The starting design was a 73-residue minibinder that rested its first and third helices against a RAMA domain-containing protein from Alphaproteobacteria. All structures and binding outcomes here were computed, and none was measured.

Target: MLRPGEVLTSVNGKAAKVRADGTLVADGVNGSIHQVGAALEGAPSCNGWTYWCFRRDGRVVPIDVLRQQLRAEMAERPG

Starting design: SSLNILKKFLKESVRAYKLLRRLRASSGGGASSAAIRARAVAELSEEYGPNAEVIVEDALNSGSEIEKILEEE

A model of the two together, with the target as the first chain:
């Protein structure tokens, strides 16, 4: 699972650091996973869930897999 | 913790989810899902620009997570 200070990467070699408030920071830009991805690519928009990747068990995978983990962990709680 | 980080990644989508629910309620069930989505994108574009479409789509795909987040508040 992600921690503050962890570095996320993209397939084209961009990188950003995760901050405790849920923003990403890269040289010259900060914002949400979507905003920073769009800014680094020079694109009008970016789906940060599929753009950003992290290392899991020796593999580099999109952070979108963490949405499934969040769903599962929340299902284990009363509610 | 790591759960808090993931919930914070959804902050914009939580806002979009609430907007989608408000728009559905104000339509009385008469507007199509596509019309409601388009209206939400239009309203959020004032703040988020072209990313508004991504944020609304994320809200539609993350509804179960967002409902749980809102229940815990």
């Amino acid at each position: 699972m992600l921690r503050p200070g962890e570095v996320l990467t993209s397939v084209n070699g961009k990188a950003a650091k995760v901050r405790a408030d849920g923003t990403l920071v890269a040289d010259g830009v900060n914002g949400s996973i979507h905003q920073v991805g769009a800014a680094l690519e020079g694109a009008p928009s970016c789906n940060g869930w599929t753009y950003w990747c992290f290392r899991r068990d020796g593999r580099v995978v999109p952070i979108d897999v963490l949405r499934q983990q969040l769903r599962a962990e929340m299902a284990e709680r009363p509610g | 913790s790591s759960l808090n980080i993931l919930k914070k990644f959804l902050k914009e989508s939580v806002r979009a989810y609430k907007l989608l629910r408000r728009l559905r309620a104000s339509s009385g069930g008469g507007a199509s899902s596509a019309a409601i989505r388009a209206r939400a994108v239009a309203e959020l574009s004032e703040e988020y620009g072209p990313n508004a479409e991504v944020i609304v789509e994320d809200a539609l795909n993350s509804g179960s997570e967002i409902e749980k987040i809102l229940e815990e508040e």

On helix 1, the binder's F9 sat among target L2, V18, G22, L24, I33, W49 and I63, while L6 leaned on target M1, L66 and L70. Helix 3 was more polar: its N51 hydrogen-bonded to the backbone of target C46, and D58, E65 and E72 paired with target R67, R71 and R77, respectively.

L3F with E65P: predicted binding held steady versus the starting design, which remained the running best. In the N-terminal loop, F3 added target M1 and L70 to leucine's contact with E73. Proline in helix 3 gave up the salt bridge to target R71, so a gain and a loss may have cancelled.

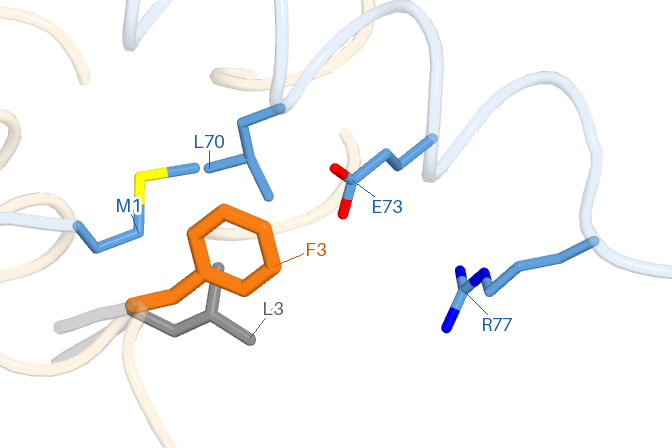
L3F beside target M1, L70, E73 and R77, with the old side chain gray, the new one orange and target residues blue. Throughout, dashed lines are the polar contacts of just the one model drawn; the text counts only contacts that most of the models share.

Regarding the target, the L3F and K68R variant was a better predicted binder than the running best. F3 spread over target M1, Q69, L70 and E73. Where lysine had only rested against target M74, R68 on helix 3 hydrogen-bonded to the backbone of M74 and R77. The broad ring and arginine's extra hydrogen-bond donors may both have helped, and both substitutions were carried forward.

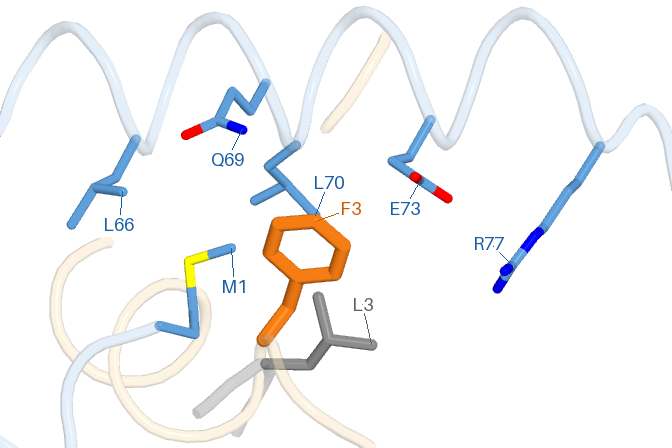
L3F with target M1, L66, Q69, L70, E73 and R77.

Introducing S1M, F3L and R68D gave a decline in predicted binding. The binder's first residue made no lasting contact either way. L3 kept only target L70, and short, acidic D68 could not replace arginine's backbone hydrogen bonds. Both recent gains in contact were undone.

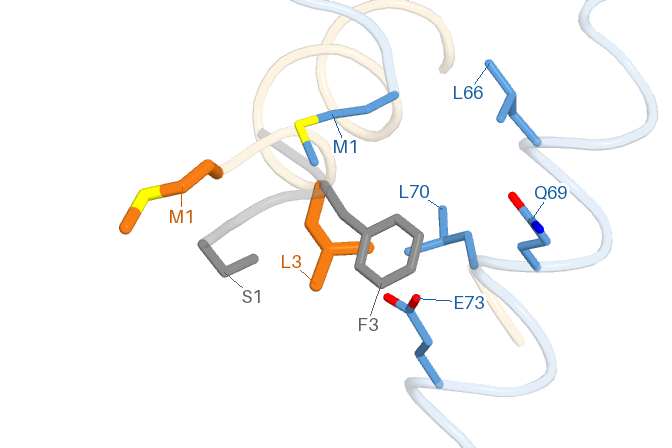
F3L and S1M with target M1, L66, Q69, L70 and E73.

L6I, E53K and S62D: modelled binding deteriorated sharply versus the running best. The binder adopted a different pose, with I6 reaching target L8, F54 and I63 and leaving L70. D62 formed a salt bridge with target R67, and position 53 stayed out of contact. The contacts did not reveal which substitution moved the binder.

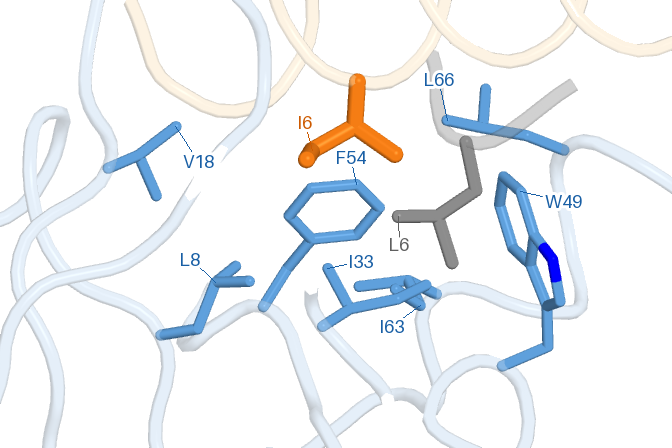
L6I with target L8, V18, I33, W49, F54, I63 and L66, the old binder laid onto the new pose.

The F3K, K11E and R68D variant was predicted to bind the target worse than the running best. K3 retained just target L70, and E11 lost a faint contact with target D21. D68 found a salt bridge to target R71, which apparently did not make up for the missing ring and backbone hydrogen bonds.

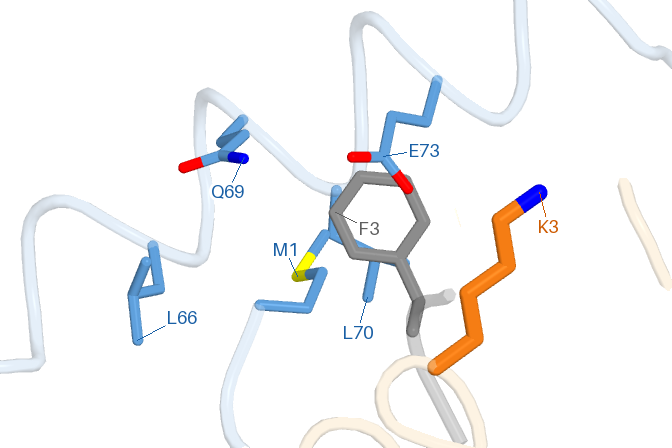
F3K with target M1, L66, Q69, L70 and E73.

Introducing L6E and D58S brought a steep decline in predicted binding, and the binder could not be placed reliably. L6 had lain against target W49, L66 and L70, an oily surface ill suited to a charge. Serine removed the carboxylate that had linked the binder to target W49 and R67. Either change could have been responsible.

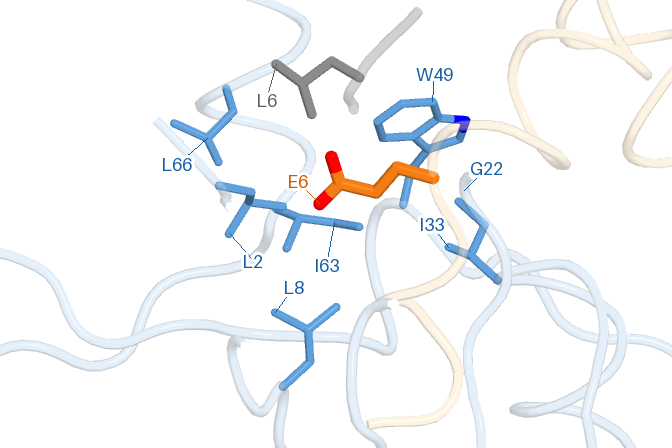
L6E with target L2, L8, G22, I33, W49, I63 and L66, the variant laid onto the earlier design's pose.

K8A, F9S and D58E: expected binding fell far below the running best, again without a dependable pose. Replacing the buried F9 ring with a small polar serine was the likeliest cause. However, alanine also removed the side chain lying on target D21 and G22, and glutamate lengthened the acid facing target W49 and R67.

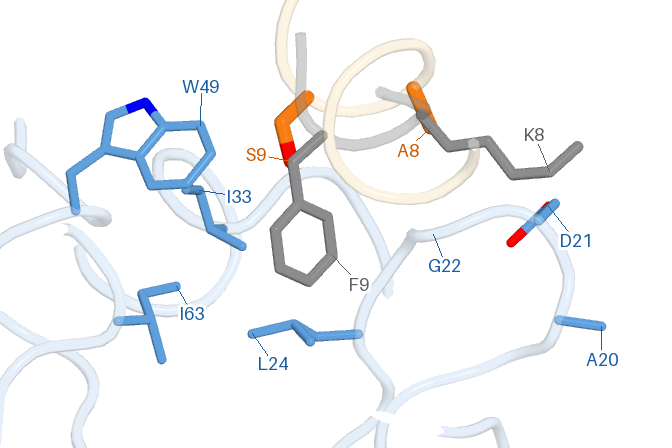
F9S and K8A with target A20, D21, G22, L24, I33, W49 and I63.

Against this target, the L6Y and R68K variant was a much worse predicted binder than the running best. Y6 touched target M1 and L66 but lost W49 and L70, suggesting that its ring fitted poorly. F3 lost target M1, and K68 rested on target M74 without arginine's hydrogen bonds.

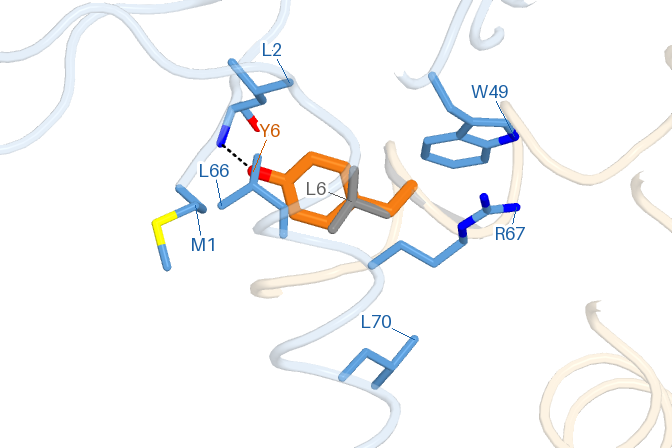
L6Y with target M1, L2, W49, L66, R67 and L70.

With K7V and S62Q came a decline in predicted binding. The pose changed, and V7 on helix 1 met target L66 where lysine had met L70. Q62 kept serine's hydrogen bond to target R67 and added contact with W49, so these local contacts did not explain the loss.

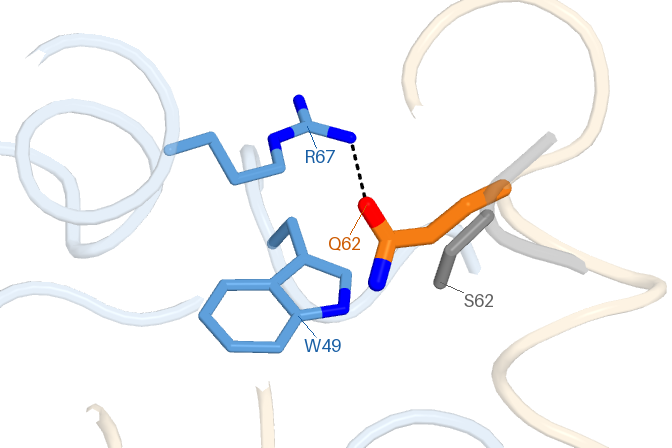
S62Q with target W49 and R67, the old binder laid onto the new pose.

F3I, R68F and I69W: computed binding deteriorated greatly versus the running best. In an altered pose, I3 lay on target F54 and L66, while F68 and W69 left target M74 for R71, with W69 also touching R67. Phenylalanine's side chain cannot donate hydrogen bonds as R68 had, which may have helped release this end of helix 3.

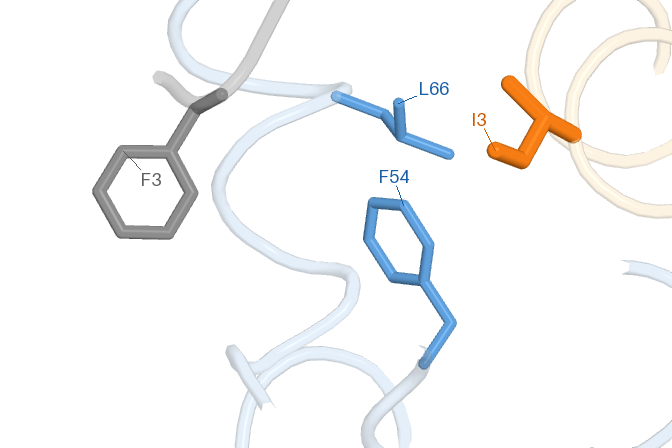
F3I with target F54 and L66, the old binder laid onto the new pose.

The L6I, K8R and N61E variant was a better predicted binder of the target than the running best. I6 kept leucine's contacts with target W49, L66 and L70. R8 gained a hydrogen bond to the backbone of target A20 while staying beside D21. Whereas N61 had grazed target R71, E61 formed a salt bridge with R67, and the binder's E72 regained its bridge to target R77. The added polar links plausibly explained the gain, though none was tested alone. All three substitutions were carried forward.

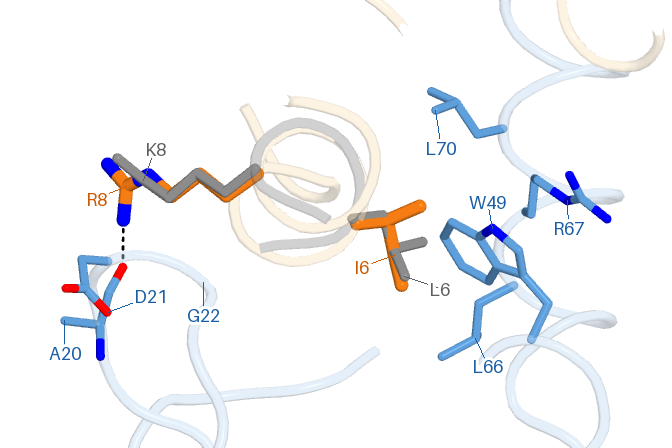
L6I and K8R with target A20, D21, G22, W49, L66, R67 and L70.

Introducing S62D, S64G and E65P lowered predicted binding. D62 paired with target R67 and R71, but E61 switched from R67 to R71 and P65 lost glutamate's bridge to R71. G64 made no lasting contact. Glycine and proline both tend to destabilize helices, although E65P had been tolerated alongside L3F.

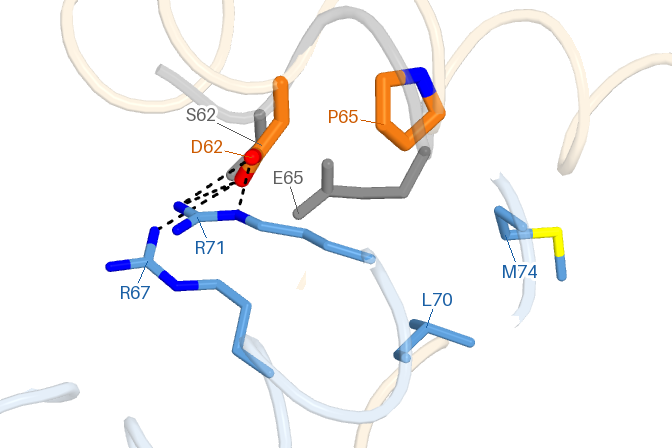
E65P and S62D with target R67, L70, R71 and M74.

S2N, S62D and E65P: predicted binding deteriorated versus the running best. N2 only brushed target M1, against which serine had rested. D62 took over the bridge to target R71 from position 65, and E61 lost target R67. The new acid seemed to rearrange the charge pairs more than strengthen them.

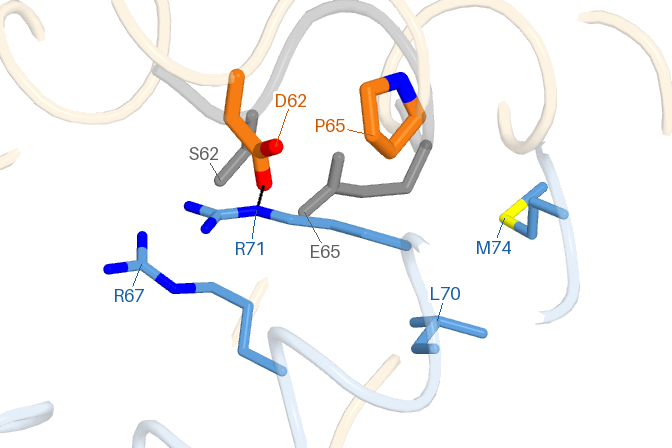
E65P and S62D beside target R67, L70, R71 and M74.

Regarding the target, the K7D, R8E and E61K variant was expected to bind far worse than the running best. D7 scarcely reached target L70, and F3 lost target Q69 and L70. E8 gave up the hydrogen bond to target A20, and K61 lost the bridge to target R67. Placing an acid near target D21 and a base near the target's arginines probably added repulsion.

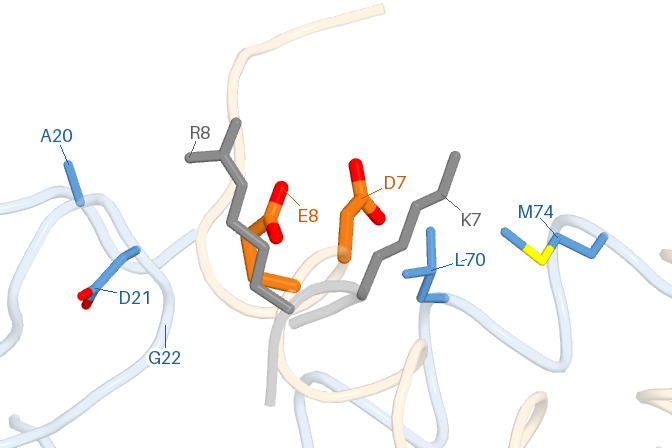
R8E and K7D with target A20, D21, G22, L70 and M74.

Introducing E61R and S64N produced a decline in modelled binding. R61 lost the salt bridge to target R67 and only skimmed R71, while N64 had no lasting contact. The binder's R68 also let go of target R77. As with lysine, a positive charge at 61 seemed a poor match for these arginines.

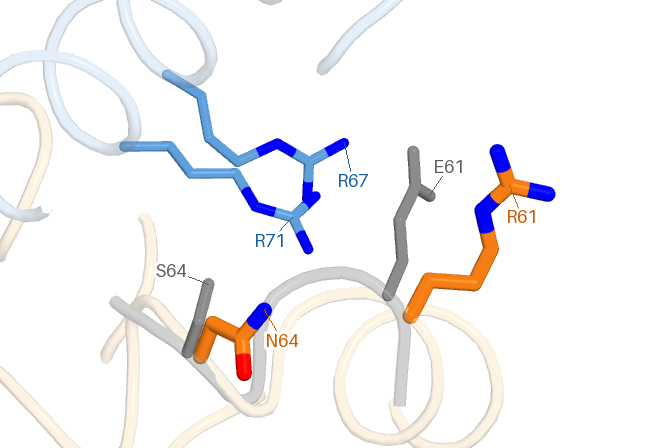
E61R and S64N with target R67 and R71.

F9L, E61D and R68Q: predicted binding dropped well below the running best. L9 kept target G22, I33 and W49 but lost L2, V18, L24 and I63, suggesting that leucine underfilled the pocket. The shorter D61 paired with target R71 instead of R67, and Q68 touched target M74 without the backbone hydrogen bonds.

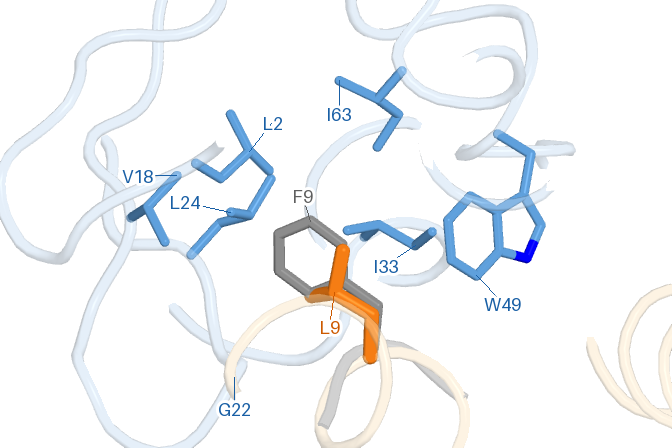
F9L with target L2, V18, G22, L24, I33, W49 and I63.

The F3I, N51S and R68K variant was a far worse predicted binder of the target than the running best. I3 lost target Q69. S51 lost the hydrogen bond to the backbone of target C46 and only grazed H34 and S45, while V54 lost target N47 and E72 its bridge to target R77. Here K68 kept the backbone hydrogen bonds to target M74 and R77, so the loss may have arisen more at positions 3 and 51.

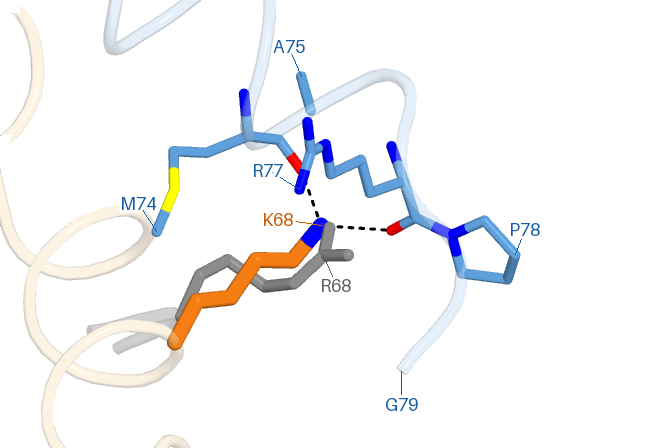
R68K with target M74, A75, R77, P78 and G79.

The best design overall carried L3F, L6I, K8R, N61E and K68R. It had a confidently modelled interface and was predicted to bind better than the starting design.

Final design: SSFNIIKRFLKESVRAYKLLRRLRASSGGGASSAAIRARAVAELSEEYGPNAEVIVEDALESGSEIERILEEE

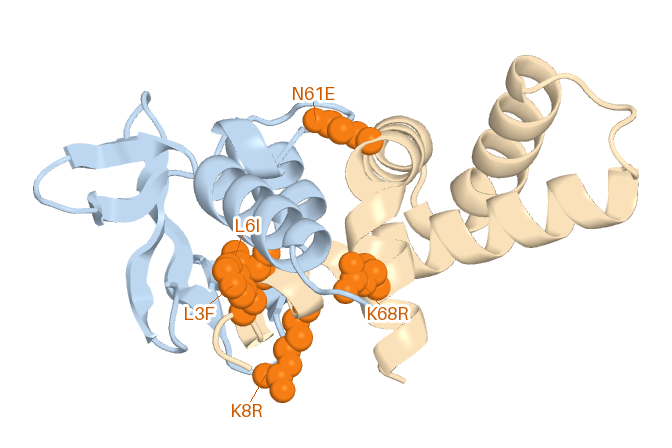
The final complex, with the target pale blue, the binder pale orange and side chains that differ from the start as orange spheres.

The predictions favored a hydrophobic core on binder helix 1: phenylalanine at 9 in the pocket lined by target V18, L24, I33, W49 and I63, leucine or isoleucine at 6 against target W49, L66 and L70, and phenylalanine at nearby position 3 across target Q69, L70 and E73. Around that core, they favored arginines at binder positions 8 and 68 and asparagine at 51, all hydrogen-bonding to the target's backbone. Acids at binder positions 58, 61, 65 and 72 complemented target R67, R71 and R77.

Because substitutions always came in groups, the warnings are inferences. The predictions argued against a smaller side chain at binder position 9, a charge or aromatic ring at 6, an acid at 8 or 62, a base at 61, and replacing F3, N51, D58 or R68.